Substitutions in a nanobody designed against a Methanoregula anti-anti-sigma factor

Target, the anti-anti-sigma factor: MALEVSRDNETIIIVIPSRFDANNAPDSEKEIKTLLAGKPAKVVLDFSATDYIASAGLRVLLVVTRDQMKAGGKVALAGIRPQVLKVFEMAGFTSIFTICANRDEAIRKIS

Starting nanobody (both chains numbered sequentially): QVQLVESGGGLVQPGRSLRLSCAASGYTGDIIWMAWYRQAPGKQRELVASILSFGKINYADSVKGRFTISRDNGKNTVYLQMNSLKPEDTAVYYCNVDLDDYWGQGTQVTVSS

Co-folded model of the target and the binder:
Amino acid sequence: MALEVSRDNETIIIVIPSRFDANNAPDSEKEIKTLLAGKPAKVVLDFSATDYIASAGLRVLLVVTRDQMKAGGKVALAGIRPQVLKVFEMAGFTSIFTICANRDEAIRKIS
Amino acid sequence: QVQLVESGGGLVQPGRSLRLSCAASGYTGDIIWMAWYRQAPGKQRELVASILSFGKINYADSVKGRFTISRDNGKNTVYLQMNSLKPEDTAVYYCNVDLDDYWGQGTQVTVSS
């Protein structure tokens, strides 16, 4: 299943699916890497539709963030629902990633 | 075959220090995220500290100012310097890398008079 992608000016918005786990995370990682092509970008990962994330999905966030840090880009996470936020808290991600309430805030934060 | 080997635990008196090490082997590619968790008897495993390969660090509130996480990217090794130890720090300490499902045996830290 292809990821939903849109743009707001220079910012690339990638919508994370309702479930993000071992069944779709590897393909999603490949799609994101192809989309970004190793170039610096301003990326918003939009979790507003996401109900569930597993370790495979969390690893994709680590890879995308590392690759953008190396390339000189920026990444923000938007719209994380409470049940997914608990998973992020267990992994310590709430202190590591730029997390915003919605995509508009995320776009402003990394512009 | 992936392996995580924790070491450096022991029995110490309150106020003393310990340094934990964890060597990761058998992983392909770069390890991006390394972390220490701990589990006391009858309690859930909890995050103590984490560190990214590009330097960003997170600490649990209960250990801020007392514990320091660091890593050696060339050796795929993560460390935890634990100062001013308290009885409440007594637990088995585990490392984890890249949120993998694999866990080592851990290293016991016991802080008591």

All structures and outcomes here were computed rather than measured, and real binding may differ from these predictions.

Step 1, I32→D + S50→W, was predicted to weaken binding greatly relative to the parent, the best design so far. Binder I32 in CDR1 had packed against target L62, V63 and R66, while S50 in CDR2 only grazed target I96. The variant could not be placed reliably on the target. A charge beside nonpolar residues or the bulk of tryptophan could have been responsible.

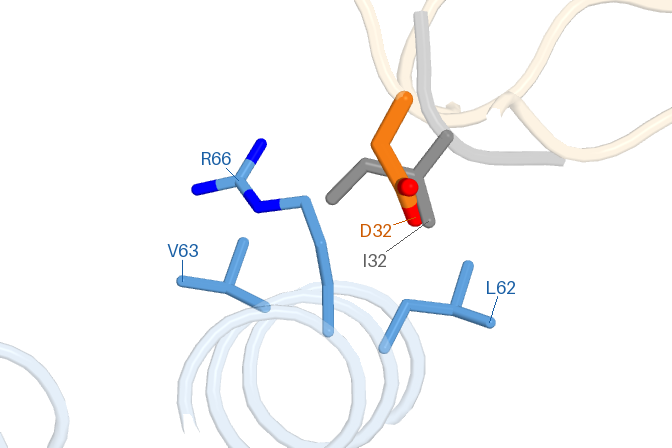
I32→D near target L62, V63 and R66, with the old side chain gray, the new one orange and target residues blue. Only one of the repeated predictions is pictured each time, with dashes for its possible hydrogen bonds; the discussion ignores those that don't recur across predictions.

In step 2, D30→L + S53→I gave much lower predicted affinity. Binder D30 in CDR1 had formed salt bridges with target R66 and K70, which leucine cannot make, and S53 in CDR2 had lightly touched R66. No dependable complex emerged, perhaps because two hydrophobic side chains suited this basic patch poorly.

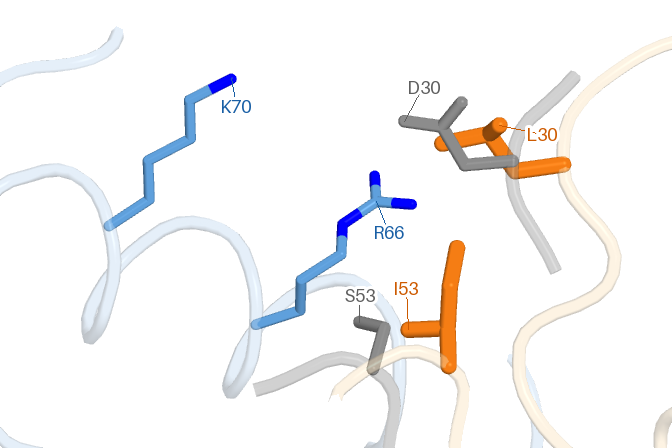
D30→L + S53→I with target R66 and K70.

Step 3, I32→Y + N58→D, was also predicted to weaken binding sharply. Tyrosine put a large ring in place of the compact binder I32. Aspartate removed the hydrogen-bond donor of N58, a CDR2 residue that had bonded to target S95 and packed against I96. The binding mode became uncertain, and either substitution could have been the cause.

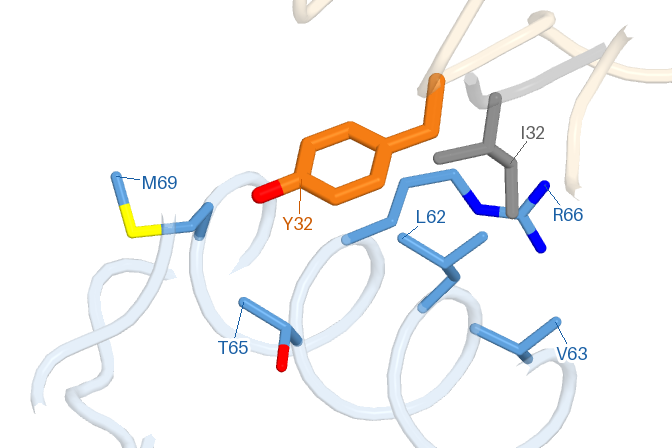
I32→Y beside target L62, V63 and R66.

Predicted affinity fell steeply with I32→T + F54→M in step 4. Binder F54 in CDR2 had lain against T65, R66 and M69 on a target helix. Methionine lacks its flat ring, and threonine offers less nonpolar surface than isoleucine. Two neighboring packing sites may thus have suffered together, although the model gave no reliable arrangement to confirm it.

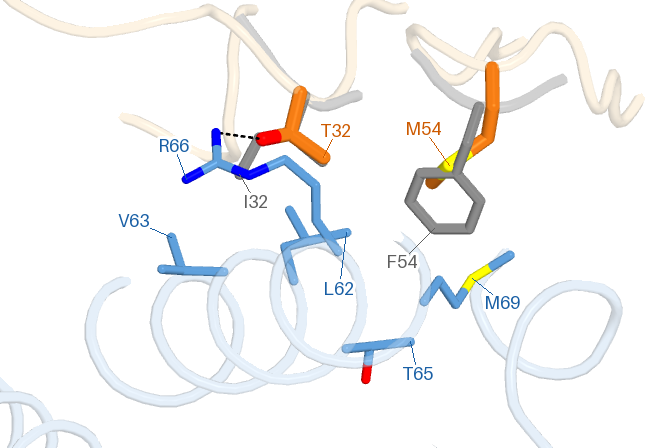
I32→T + F54→M with target L62, V63, T65, R66 and M69.

For step 5, S53→V + D98→G, predicted affinity was far lower. Binder D98 in CDR3 had packed against target R59 and formed a salt bridge with it. Glycine removed that side chain and may have loosened the loop, while valine added bulk near target R66. The variant had no well-defined position on the target.

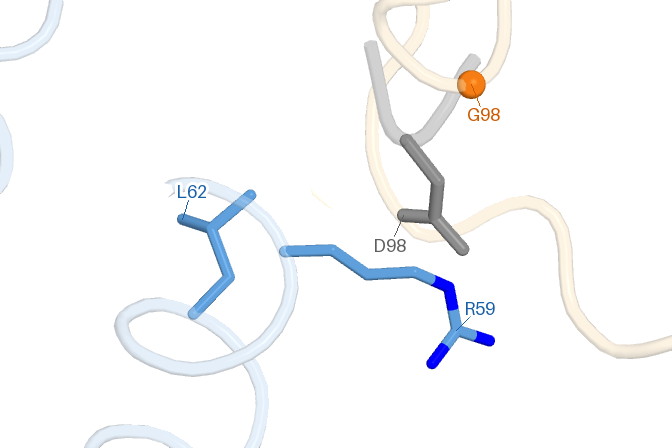
D98→G near target R59 and L62.

Step 6, S53→R + D98→E, was predicted to weaken binding severely, again without a trustworthy complex. Glutamate kept the negative charge facing target R59 but lengthened its reach. Arginine at binder position 53 brought a positive charge toward target R66, so repulsion was another possible cause.

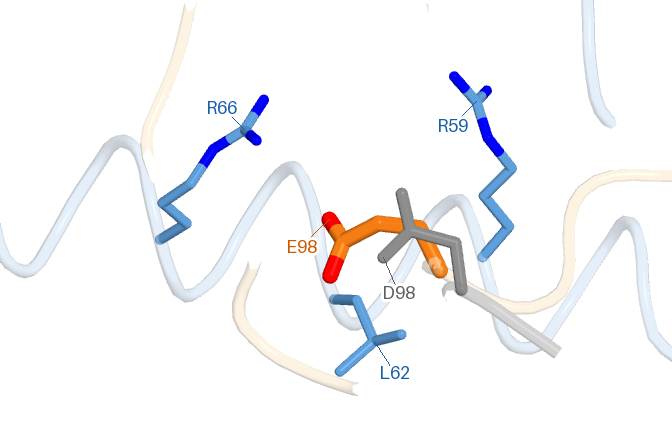
D98→E with target R59, L62 and R66.

W33→Y + S53→L lowered predicted affinity in step 7. Binder W33 in CDR1 had packed against target L62 and F93, and its replacement remained aromatic but carried a polar hydroxyl. The placement was unreliable. All four replacements of binder S53 had now accompanied losses, though none had been made alone.

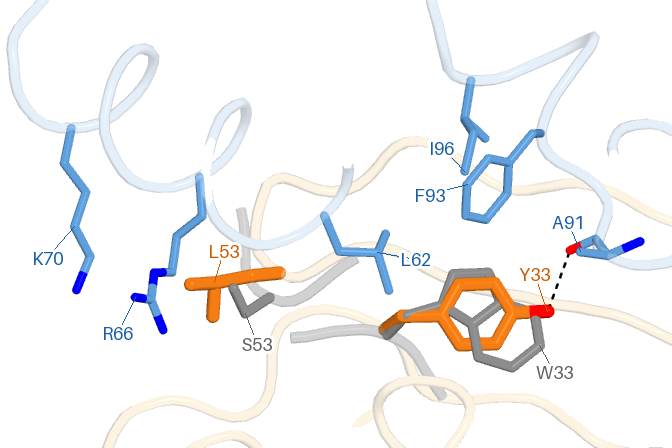
W33→Y + S53→L among target L62, R66, K70 and F93.

Step 8, N58→E + L99→F, was predicted to weaken binding. Binder L99 in CDR3 had packed against target L58 and F93, where a rigid ring might fit less well than leucine. Glutamate, like aspartate before it, could not donate a hydrogen bond to target S95. Without a dependable structure, both explanations remained tentative.

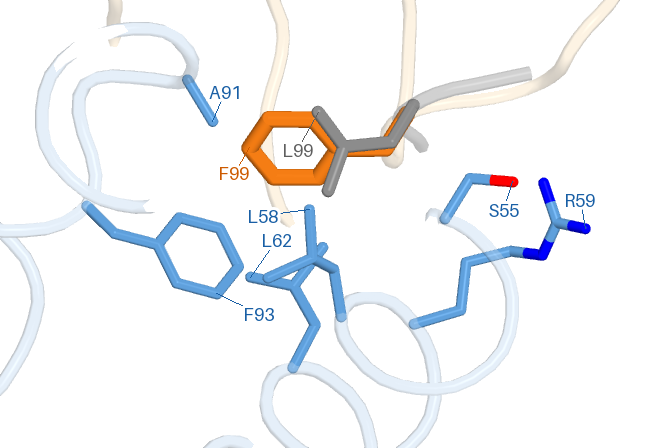
L99→F near target L58, L62, A91 and F93.

In step 9, D30→G + W33→T produced a large drop in predicted affinity. The binder lost the carboxylate that had paired with target R66 and K70, along with most of the side chain covering target L62 and F93. Removing both plausibly left too little to fix CDR1 in place, and no clear binding mode was found.

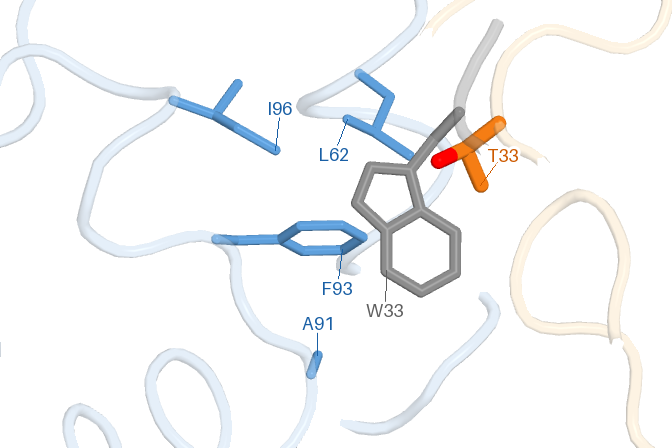
W33→T beside target L62, A91, F93 and I96.

Predicted affinity was lower for L52→T + F54→L in step 10. Binder L52 in CDR2 had packed against target I96. Both replacements were smaller and probably offered less cover for I96 and the helix around target M69, but the complex was too uncertain to show this.

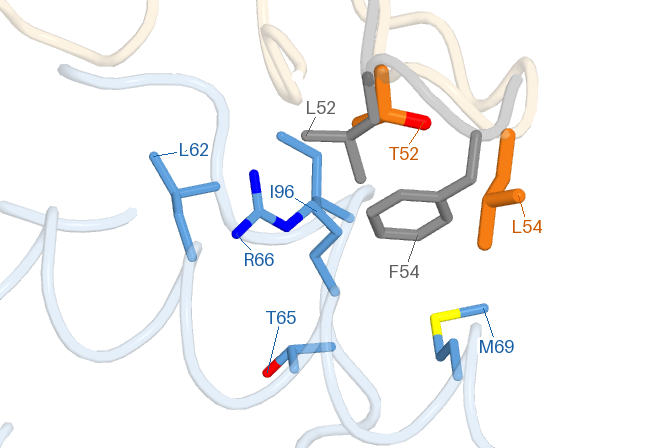
L52→T + F54→L with target T65, R66, M69 and I96.

Step 11, W33→R + F54→G, was likewise predicted to weaken binding. It put a charge next to the nonpolar target L62 and F93 and removed the binder ring that had rested on target T65, R66 and M69. The model could not dock this variant with confidence.

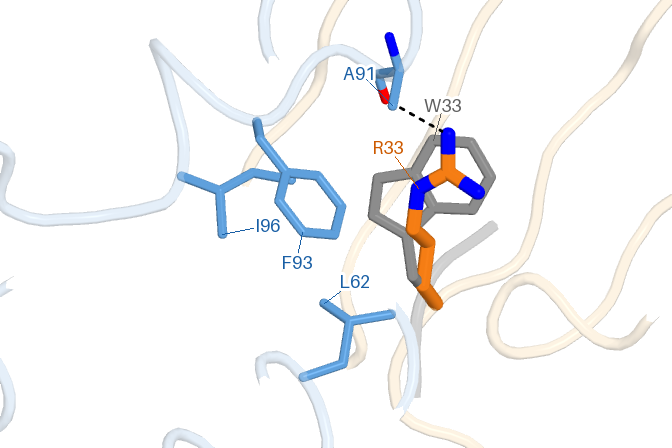
W33→R near target L62, A91, F93 and I96.

With D30→P + F54→L in step 12, predicted affinity was much lower and the placement again doubtful. Proline gave up the salt bridges to target R66 and K70 and would constrain the CDR1 backbone. The loss exceeded that of step 10, which shared F54→L, suggesting that D30→P was less tolerable than L52→T.

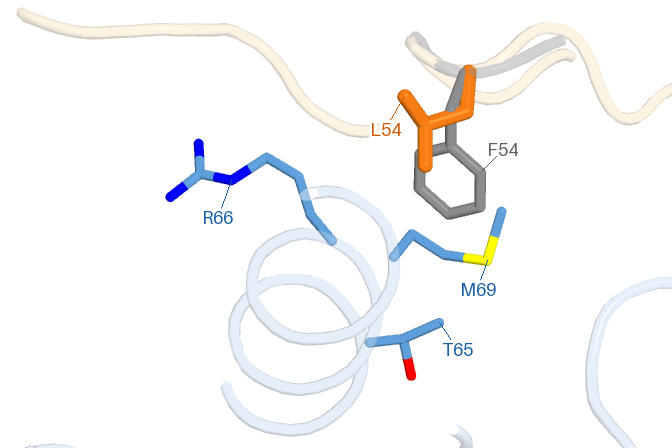
F54→L, laid onto the earlier design's pose, with target T65, R66 and M69.

Step 13, L52→Y + D98→E, reduced predicted affinity and yielded no reliable complex. Tyrosine may have been too bulky for the binder position facing target I96, or glutamate too long for the original pairing with target R59. The starting design therefore remained the parent.

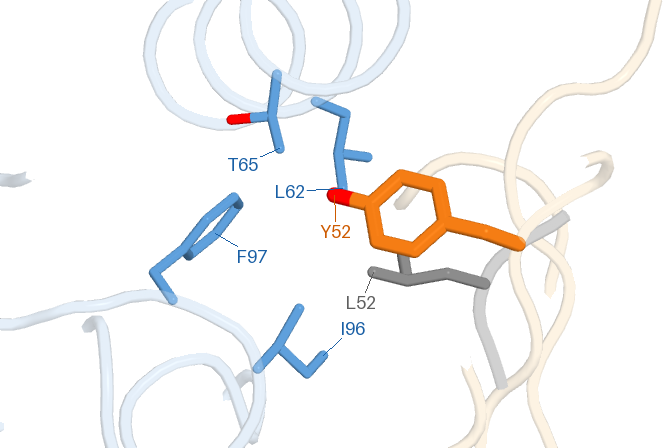
L52→Y near target L62, T65, I96 and F97.

In step 14, W33→F + N58→S was predicted to strengthen binding greatly, and the variant became the parent. Binder F33 still packed against target L62 but no longer against F93. Binder S58 kept both the hydrogen bond to target S95 and the packing against I96. Neither residue gained a contact, so contacts alone did not explain the improvement. The smaller side chains may have let the surfaces settle together more easily.

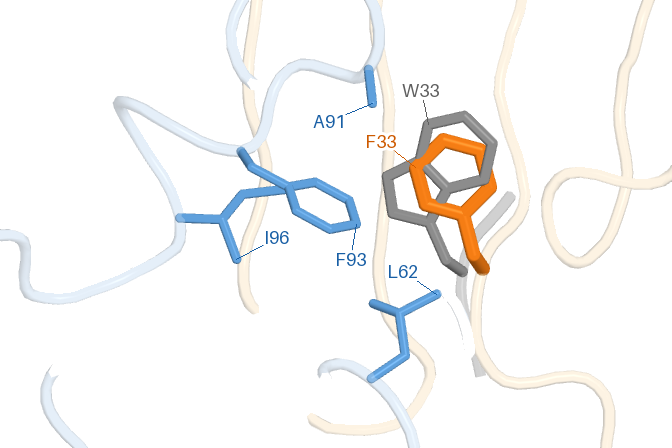
W33→F with target L62, A91, F93 and I96.

Step 15, F33→L + F54→W, raised predicted affinity further and was carried forward. Binder L33 maintained the packing against target L62, so that contact did not require a ring. Binder W54 met the same target residues as phenylalanine, T65, R66 and M69, and its broader face may have covered them better. Binder S58 lost its packing against target I96. The gain could not be assigned to either substitution alone.

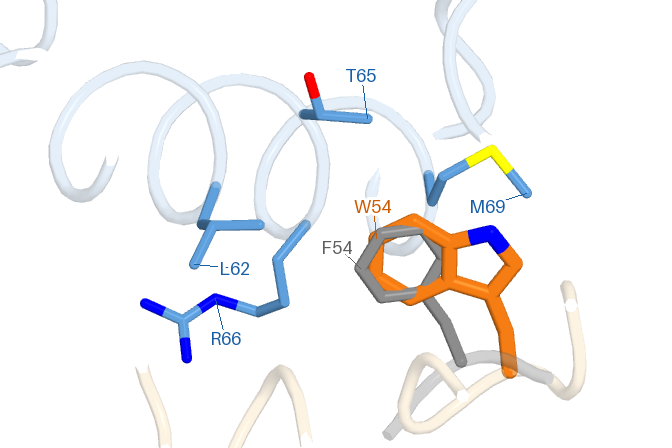
F54→W beside target L62, T65, R66 and M69.

L99→I + D101→L, in step 16, was predicted to weaken binding substantially. In the parent, binder L99 packed against target L58, L62 and F93, and its backbone formed a hydrogen bond with R59. Isoleucine kept only the L58 and F93 contacts, possibly because branching near the backbone changed the fit. Binder position 101 in CDR3 stayed marginal, brushing target S55 as aspartate and R59 as leucine.

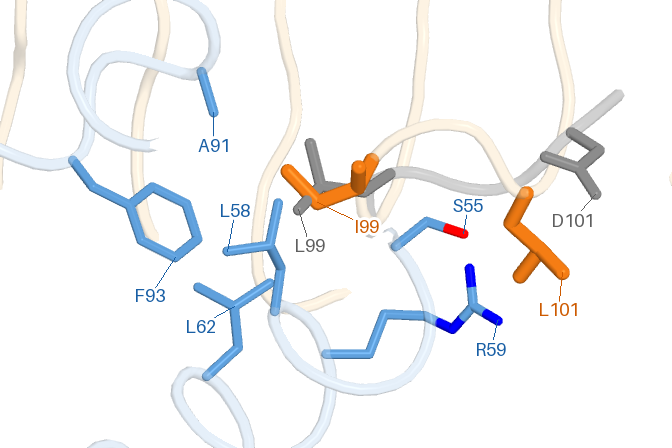
L99→I + D101→L with target S55, L58, R59, L62 and F93.

Step 17, K56→L + D98→N, gave lower predicted affinity. Leucine at binder position 56 in CDR2 packed against target I96 as lysine had. Binder D98 by now only skimmed target R59 and L62, and asparagine did the same. Elsewhere, binder L99 gained packing against target A91, while D30 lost its salt bridge to target K70. That loss, or the removal of negative charge near R59, may have contributed.

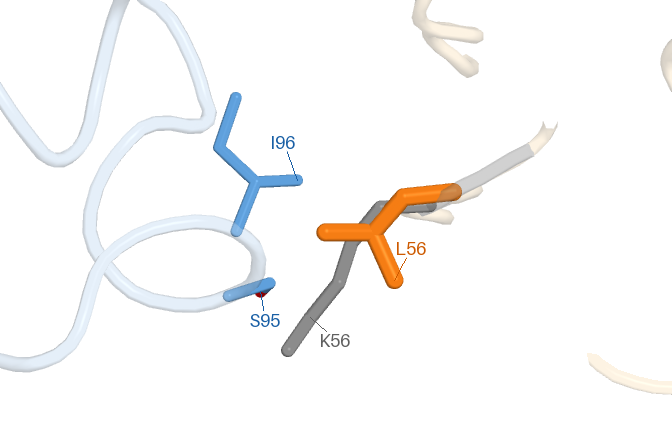
K56→L near target S95 and I96.

In step 18, L52→F + W54→F was predicted to weaken binding markedly. Binder F52 reached target M69 as well as I96, whereas F54 kept R66 and M69 but lost T65. Binder K56 regained a hydrogen bond to the target I96 backbone, and S58 packed against that residue again. These additions did not compensate, which suggested that tryptophan's coverage of the helix, or leucine's fit at position 52, mattered more.

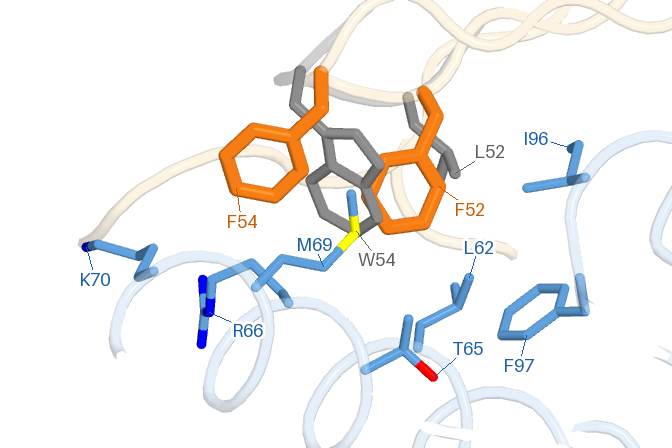
L52→F + W54→F with target T65, R66, M69 and I96.

Predicted affinity was higher with L33→H + D100→Y in step 19, and both substitutions were kept. Binder H33 preserved the packing against target L62 and added a hydrogen bond to the backbone of A91. In CDR3, D100 had hardly touched target R59, whereas Y100 packed against it, as aromatic rings often do with arginine. Elsewhere, binder framework residue Y37 recovered its starting hydrogen bond to the target M90 backbone, the D98 backbone bonded to target R59, and L99 packed against target A91. Either substitution could have promoted this closer fit.

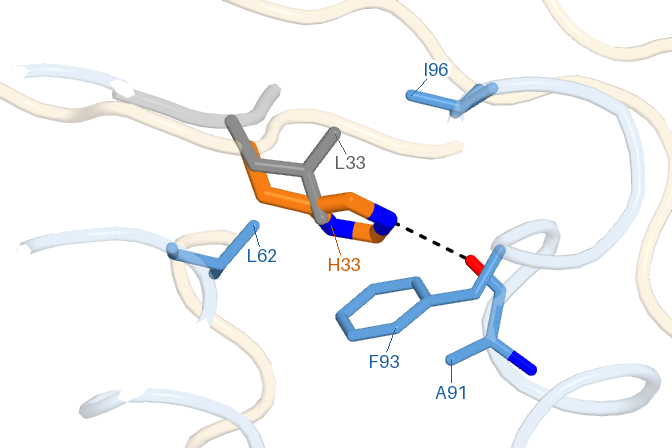
L33→H near target L62, A91, F93 and I96.

This variant was the best overall, with a confidently modelled interface and far higher predicted affinity than the start. It differed from the starting nanobody by W33→H + F54→W + N58→S + D100→Y.

Final nanobody: QVQLVESGGGLVQPGRSLRLSCAASGYTGDIIHMAWYRQAPGKQRELVASILSWGKISYADSVKGRFTISRDNGKNTVYLQMNSLKPEDTAVYYCNVDLYDYWGQGTQVTVSS

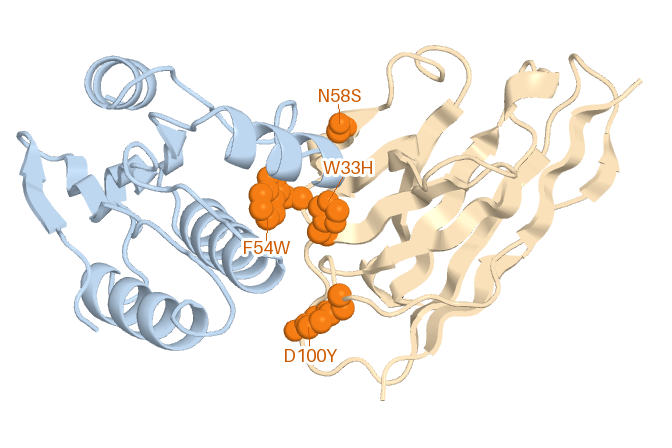
The final complex, with the target pale blue, the binder pale orange and side chains that differ from the start as orange spheres.

Overall, the predictions favored a binder that covered the target helix from L58 to M69 and the segment from M90 to I96 with closely fitted side chains. Nonpolar packing came from binder I32 against target L62, V63 and R66, from L52 against target I96, and from L99 against target L58, A91 and F93. Broad aromatic rings suited binder position 54, over target T65, R66 and M69, and position 100, against target R59. Position 33 did best with medium-sized histidine, which both packed against target L62 and bonded to the A91 backbone. Position 58 suited a small, neutral hydrogen-bonding partner for target S95. Binder Y37, K56 and D98 completed the interface at target M90, I96 and R59, respectively.

The predictions disfavored replacing binder I32, L52 or L99, shrinking position 54, enlarging position 53 and placing an acid at position 58. Replacements of binder D30 and D98 also accompanied losses, although neither formed a salt bridge in the final model. Because every substitution was made as part of a pair, these preferences remained inferences about individual positions.